# A helical minibinder on an archaeal nucleotide hydrolase

An arginine stands out at this site. It lies in a flexible, glycine-rich loop, offering a positive charge and a long side chain beside a largely nonpolar helix. The target is the archaeal putative 2'-deoxynucleoside 5'-phosphate N-hydrolase 1, and the binder is a 63-residue helical minibinder.

Target sequence: MRIFFAGSIRGGRSMLPVYIHIVEMLKKQGHEVVSEHVASAGLEKIEARITDEEIFNNDVGFIDECECLVADVTIPSIGVGYEVGYAVSRSKHVLCVYREDAKVSAMVRGNKLVISVSYKNMEELEKMLALHLQSKIK

Starting binder sequence: NSEEVERFIEYAAEALEVADDPEKLFRLFNRGLDEESEEEGAYSEEEVREIKRRLRKVLEELQ

A model of the two together, with the target as the first chain:
């Protein structure tokens, strides 16, 4: 399945290894990840001198190409929240995952078109990804 | 800052312990740290070296 992954490092960089691991788990499970760097695109754009319009168009273009958006929403992010909402509006499958101690917005947890699940460790995270994405493959 | 480094290492070690190919994942973490070092608010070069050193030790203990 073609997957767009979203995760923010803007509010803290400690989640970066989790995001990298999620992408590797998705690839191991047989998925193609269409964009791995969306969370940091704004910072790279500043140095690469591409416009905000170009960042936005590229971002939504990758989401339009995917069949599923997977987001880690542990770190609150306006950008990730928008990407989730955009994917829902484009009738994509949306899975949000978050560490069990995170405060996650009702805009995610209360959206019945979004599957949102917590995880307490990496082993549980891998199981949740397989469970919720395997059923969509079938 | 120092708390962020410790949490990074904690999460990275958890991932290495369950990975099918922890050597590959370790290399991906190193690449991510190097790419991030060019960004505003990234870890310092000294912090990156410390993270890499400690994660290499974790990888060695998994063998």
């Amino acid at each position: 399945m073609r997957i767009f992954f979203a995760g923010s490092i803007r509010g803290g960089r400690s989640m970066l290894p989790v995001y990298i691991h999620i992408v590797e788990m998705l690839k191991k499970q047989g998925h193609e990840v269409v964009s791995e760097h969306v969370a940091s695109a704004g910072l790279e754009k500043i140095e690469a001198r591409i416009t905000d319009e170009e960042i936005f168009n590229n971002d939504v273009g990758f989401i339009d190409e995917c069949e599923c958006l997977v987001a880690d929403v542990t770190i609150p992010s306006i950008g990730v929240g928008y990407e989730v909402g955009y994917a829902v509006s484009r009738s994509k499958h949306v899975l949000c995952v978050y560490r069990e101690d995170a405060k996650v917005s009702a805009m995610v947890r209360g959206n019945k078109l979004v599957i949102s699940v917590s995880y307490k460790n990496m082993e549980e995270l891998e199981k949740m990804l397989a469970l919720h994405l395997q059923s969509k493959i079938k | 800052n120092s708390e962020e480094v410790e949490r990074f290492i904690e999460y990275a070690a958890e991932a290495l312990e369950v990975a099918d190919d922890p050597e590959k994942l370790f290399r991906l973490f190193n690449r991510g740290l190097d790419e991030e070092s060019e960004e505003e608010g990234a870890y310092s070069e000294e912090e990156v070296r410390e993270i890499k050193r400690r994660l290499r030790k974790v990888l060695e203990e998994l063998q």

The arginine is target Arg13. In the starting model, binder Glu36 paired with its charge and binder Tyr43 lay against it. Nearby, binder Phe8 and Phe29 covered target Pro17, while binder Tyr11 reached target Arg99. Structures and binding effects alike were computed, not measured, so every effect below is a prediction. Each candidate was compared with the template, the best design up to that point, and replaced it only when predicted to bind better.

## L28T and F29N

Both mutations fell on the second helix of the binder. Leu28 lay against target Ile20 and Glu24, and Phe29 against target Pro17 and Ile20. Predicted affinity versus the template was far lower, and the template stood. Neither new residue could be placed reliably. Both replacements are smaller and more polar, which probably cost nonpolar contact, though the pair cannot be separated.

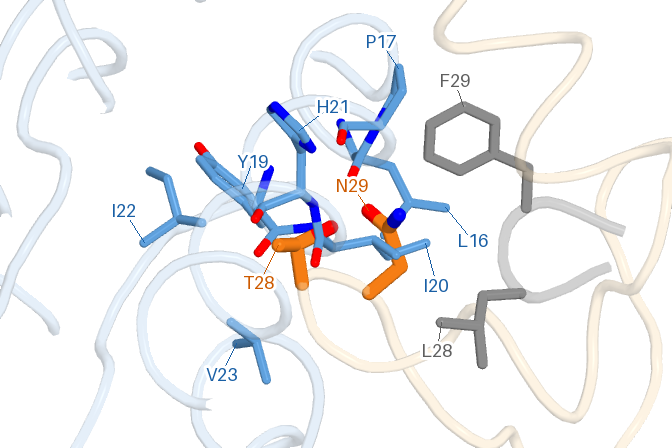
Binder mutations F29N and L28T laid onto the template's pose near target Pro17 and Ile20, with the old side chains gray, the new ones orange and the target's residues blue. Throughout, dashed lines are the polar contacts of just the one model drawn; the discussion ignores those that don't recur across predictions.

## A15I, F29L and A42G

Binder Ala15, on the first helix, touched target His21 and Met122. Phe29 covered target Pro17 and Ile20, and Ala42, in a loop, only grazed target Arg13. The combined effect on binding was predicted to be detrimental, so the template was kept. Ile15 added contact with Pro17, but Leu29 lost Ile20, and binder Leu25 lost His21. The missing aromatic ring at position 29 may have mattered, although three mutations came together.

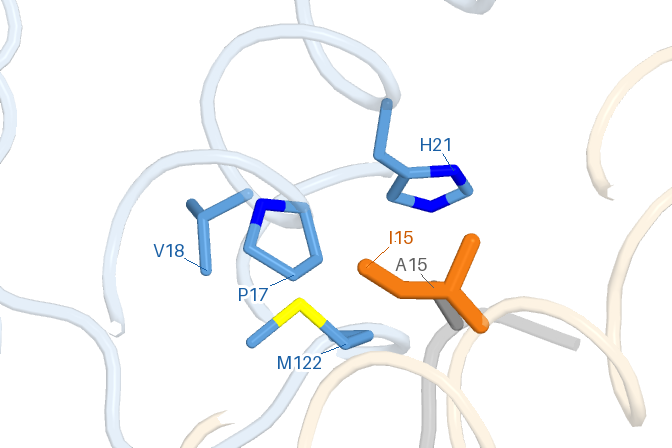
Binder mutation A15I beside target Pro17, His21 and Met122.

## A12L and G41A

Binder Ala12 faced target Pro17 from the first helix. Gly41, in a loop, made a hydrogen bond to target Arg13 through its own backbone. The model had this candidate weakening the interface severely, and the template was unchanged. No dependable placement emerged for either residue. Leucine is much larger than alanine, so crowding near Pro17 is a plausible cause, but the G41A contribution remains unknown.

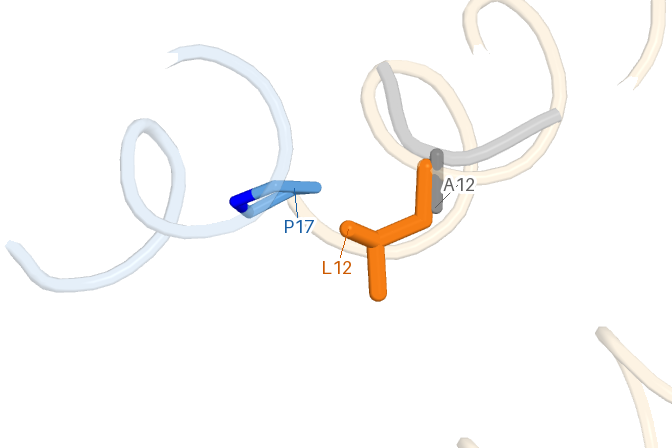
Binder mutation A12L laid onto the template's pose beside target Pro17.

## E4D and F8M

Near the start of the first helix, the binder's Glu4 side chain hydrogen-bonded to the backbone of target Arg13 and Ser14. Phe8 lay over target Ser14, Leu16 and Pro17. Together the mutations were expected to lower affinity greatly, and the template was retained. Met8 kept all three of its predecessor's contacts, whereas Asp4 made only slight contact with Ser14. Aspartate's shorter side chain may explain that lost hydrogen bonding, but the effect of F8M was not isolated.

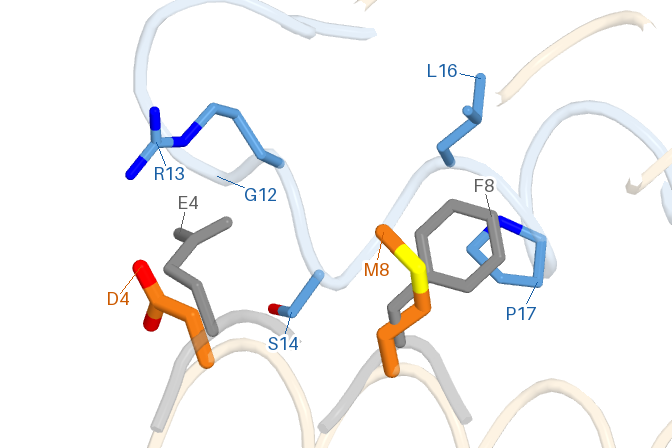
Binder mutations F8M and E4D near target Arg13, Ser14, Leu16 and Pro17.

## A19Y and F29W

Binder Ala19, in the loop between the first two helices, made slight contact with target His21. Phe29 again sat against target Pro17 and Ile20. Predicted outcome: a large loss of affinity, with the template left in place. The new side chains had no reliable position. Both are bulkier than those they replaced, so poor fit is a reasonable inference, without showing which was responsible.

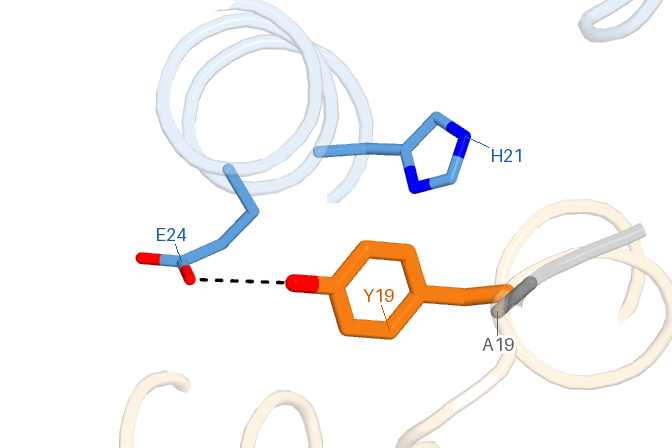
Binder mutation A19Y near target His21 and Glu24.

## F29L and E38D

Phe29 was tested once more, now beside E38D, a loop mutation at a binder position with no steady target contact. Predicted affinity was lower than the template's, and the candidate was set aside. Leu29 still met target Pro17 but no longer Ile20, and binder Leu25 lost His21. Because position 38 was so remote from the contacts, this is the clearest sign that leucine is a poor substitute for phenylalanine here, probably because it lacks the aromatic ring.

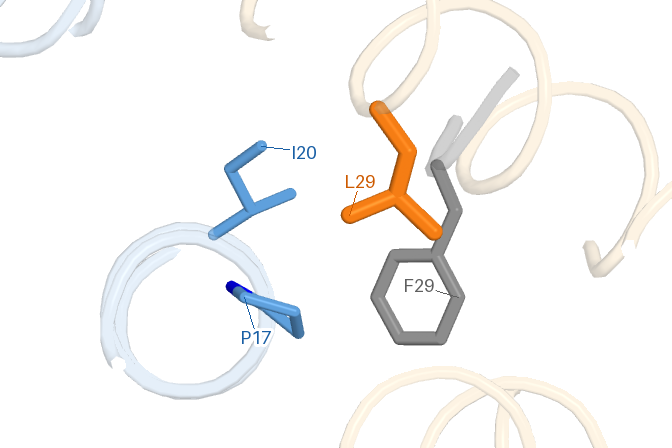
Binder mutation F29L beside target Pro17 and Ile20.

## A12L, E36K and Y43E

This candidate returned to Ala12, the neighbor of target Pro17. It also changed two binder residues at target Arg13: Glu36, which formed a salt bridge, and Tyr43, which lay against the arginine. The effect on binding was predicted to be strongly detrimental, and the template held. None of the three replacements settled into a trustworthy position. Lys36 would set one positive charge against another, a likely source of repulsion, but the three effects remain entangled.

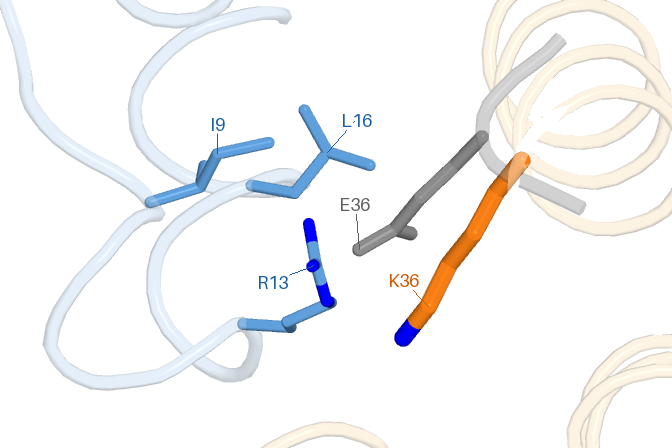
Binder mutation E36K laid onto the template's pose near target Arg13 and Leu16.

## V18S and E46S

Binder Val18, late in the first helix, made only slight contact with target His21 and Met122. Glu46, on the third helix, had no steady contact. The model had the pair strengthening the interface, and both mutations entered the template. Ser18 still made only light contact, now also with target Glu123, and Ser46 made none. Ala15 even lost its contact with Met122. The contacts do not explain the gain.

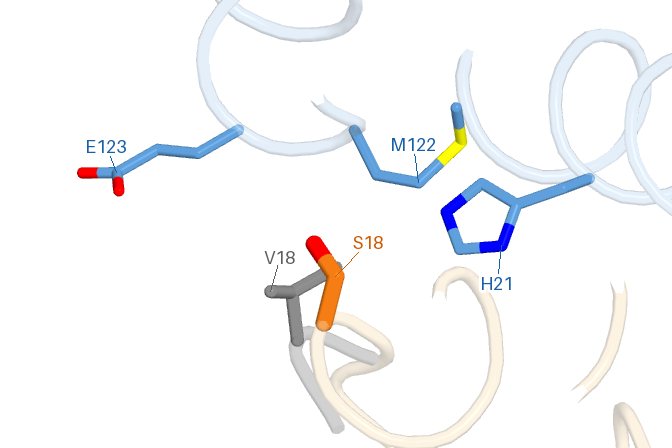
Binder mutation V18S near target His21, Met122 and Glu123.

## R7E, F8W and A15L

Three mutations were spread along the binder's first helix. Arg7 touched target Ser14, Phe8 covered Ser14, Leu16 and Pro17, and Ala15 met His21. The candidate was expected to lower affinity by a wide margin, so the template did not change. No reliable pose was found for the new residues. Trp8 and Leu15 are both larger than the originals, and crowding may have contributed, but R7E also reversed a charge.

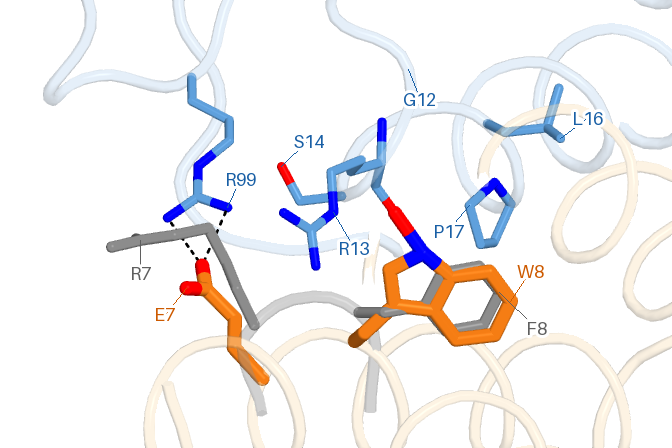
Binder mutations F8W and R7E near target Arg13, Ser14, Leu16 and Pro17.

## A12G, A15V and E38K

Binder Ala12 lay against target Pro17, Ala15 against target His21, and Glu38 made slight contact with target Ile46. Predicted outcome: a gain of affinity, and all three mutations joined the template. Gly12 kept only a light touch on Pro17, and Lys38 had no steady contact. Val15, however, reached Pro17, Val18, His21 and Met122. Its added nonpolar surface is a plausible reason for the gain, though not an isolated one.

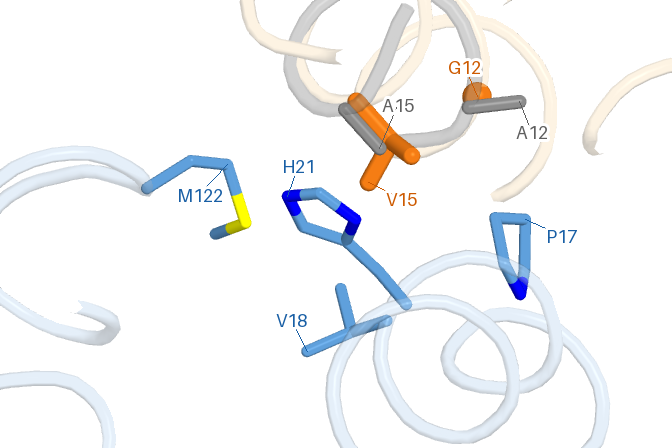
Binder mutations A15V and A12G near target Pro17, Val18, His21 and Met122.

## R7E and V15A

The template's Arg7 made slight contact with target Ser14, while its new Val15 touched Pro17, Val18, His21 and Met122. This candidate reversed the charge at position 7 and restored alanine at 15. Predicted affinity versus the template was lower, and neither mutation was kept. Glu7 gained a hydrogen bond to Ser14, but Ala15 retained only His21. The lost nonpolar contact probably outweighed the new hydrogen bond.

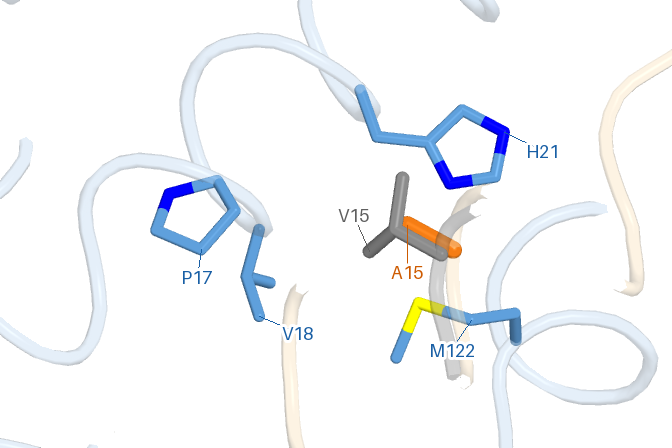
Binder mutation V15A near target Pro17, Val18, His21 and Met122.

## Y11F and F29A

Binder Tyr11 lay against target Ser14, Met15, Val18 and Arg99, and Phe29 against Pro17 and Ile20. The effect on binding was predicted to be severely detrimental, and the template remained. Neither replacement had a dependable position. F29A removed a whole aromatic ring, a likely cost, while Y11F removed only a hydroxyl group. Their shares of the loss cannot be assigned.

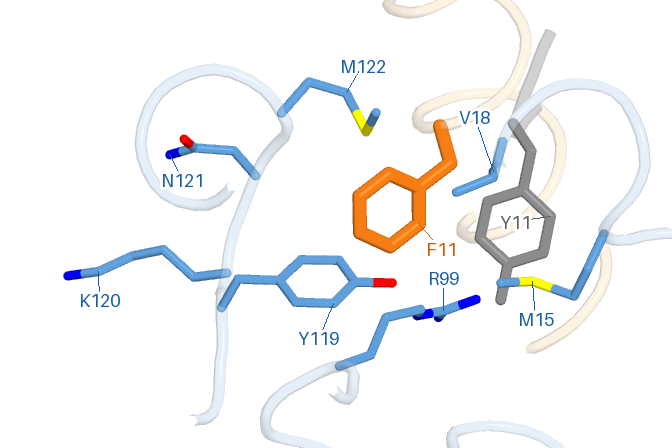
Binder mutation Y11F near target Met15, Val18 and Arg99.

## L25A and Y43W

Binder Leu25, on the second helix, touched target His21 and Glu24. Tyr43 lay against target Arg13, and its side chain hydrogen-bonded to the backbone of Ser14. The model had the two mutations weakening the interface drastically, and the template was kept. The replacements could not be placed with confidence. Alanine offers far less nonpolar surface than leucine, and tryptophan lacks tyrosine's hydroxyl; either change could have contributed.

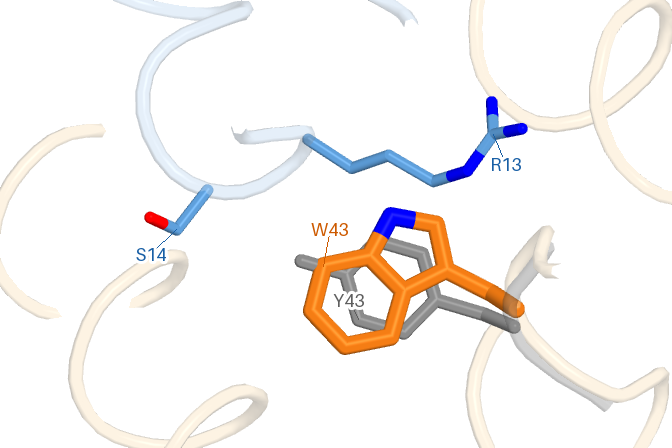
Binder mutation Y43W laid onto the template's pose near target Arg13 and Ser14.

## L28Q and E35D

Binder Leu28 contacted target Ile20 and Glu24, while Glu35, on the same helix, had no steady contact. The candidate was expected to leave affinity about the same, so the template was not replaced. Gln28 kept Ile20 and formed a hydrogen bond to Glu24, and Asp35 met target Leu43. The polar contact at position 28 may have offset the loss of nonpolar surface.

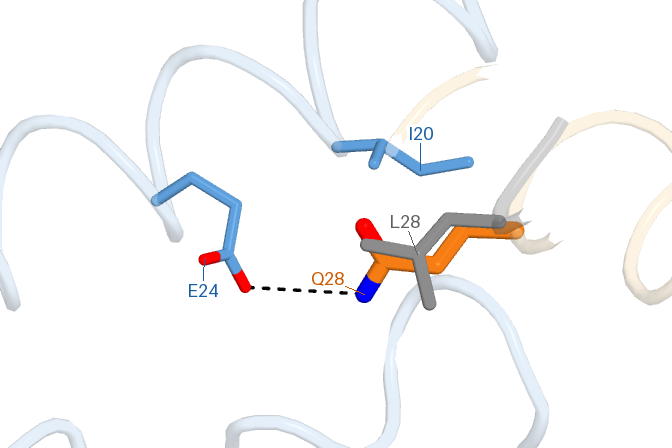
Binder mutation L28Q beside target Ile20 and Glu24.

## E4R and E39L

Binder Glu4 hydrogen-bonded to target Ser14, and Glu39, in a loop, formed a salt bridge with target Arg13. Predicted outcome: a gain of affinity, with both mutations carried forward. Arg4 made only light contact with target Gly11, Gly12 and Ser14. Leu39 met Gly11 and Ile46, and binder Tyr43 gained Gly12, while the backbone hydrogen bonds from binder Glu40 and Gly41 to Arg13 disappeared. New nonpolar contact at Ile46 may have helped compensate, but the two mutations were not separated.

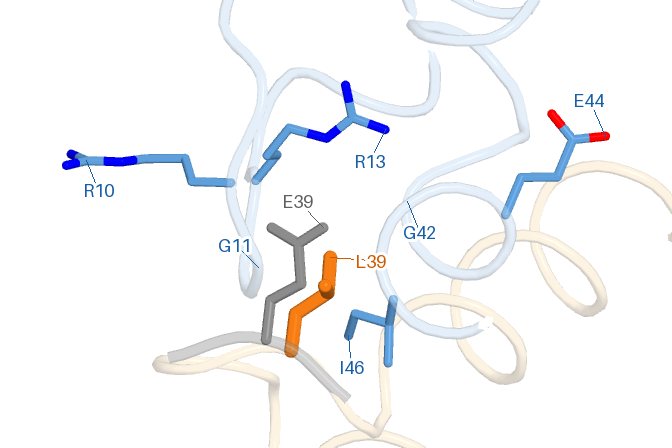
Binder mutation E39L near target Gly11, Arg13 and Ile46.

## E35Q and K38M

In the updated template, binder Glu35 touched target Leu43, and Lys38 had no steady contact. Predicted affinity versus the template was similar, and the template stayed as it was. Gln35 lost Leu43, and Met38 made only slight contact with target Glu47. Both positions lie at the margin of the interface, which probably explains the small effect.

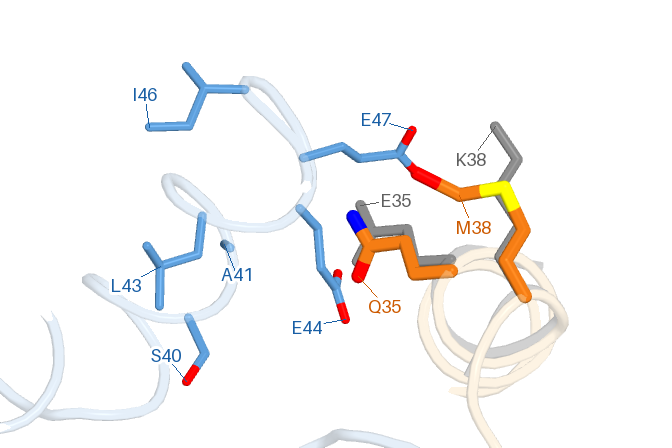
Binder mutations K38M and E35Q near target Leu43, Ile46 and Glu47.

## The best design

The best design overall was the template left by E4R and E39L, which also carried A12G, A15V, V18S, E38K and E46S. Its affinity was predicted to be far higher than that of the starting binder.

Final binder sequence: NSERVERFIEYGAEVLESADDPEKLFRLFNRGLDEESKLEGAYSESEVREIKRRLRKVLEELQ

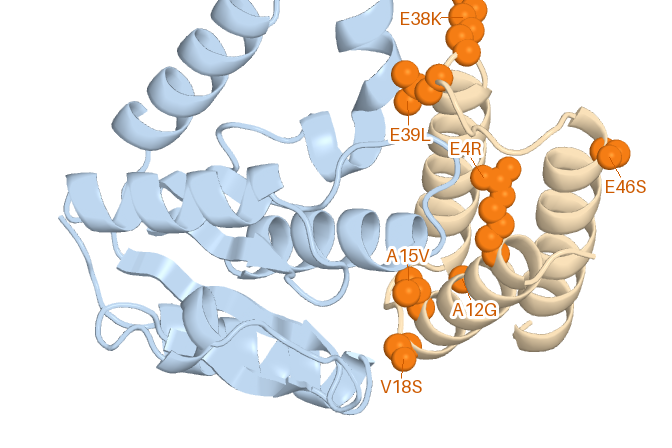
The whole final complex, with the target pale blue, the binder pale orange, and the side chains that differ from the start shown as orange spheres.

## What this target wants from a binder

The predictions favored a nonpolar core facing target Pro17, Ile20 and His21. Phenylalanine at binder position 29 had the strongest support: asparagine, leucine, tryptophan and alanine all appeared in weaker candidates, and leucine was the best isolated. Phe8, Tyr11 and Leu25 also merited keeping, although their replacements were always tested in company.

Size mattered along the first helix. Position 12 appeared to favor a small residue, with leucine in two poor candidates and glycine in an improved one. Valine suited position 15 in the best design; leucine and isoleucine came only in weaker combinations, so their own effects remain uncertain. Position 28 accepted leucine or glutamine.

Around target Arg13, the predictions favored a negative charge at position 36 and tyrosine at 43, while lysine and glutamate, respectively, fared poorly together. Leucine at 39 was favorable alongside Arg4, so not every residue near Arg13 needed to be acidic. Positions 35 and 38 were tolerant. The changes to avoid were bulk at position 12, loss of the aromatic ring at 29, and positive charge at 36, the last on tentative evidence.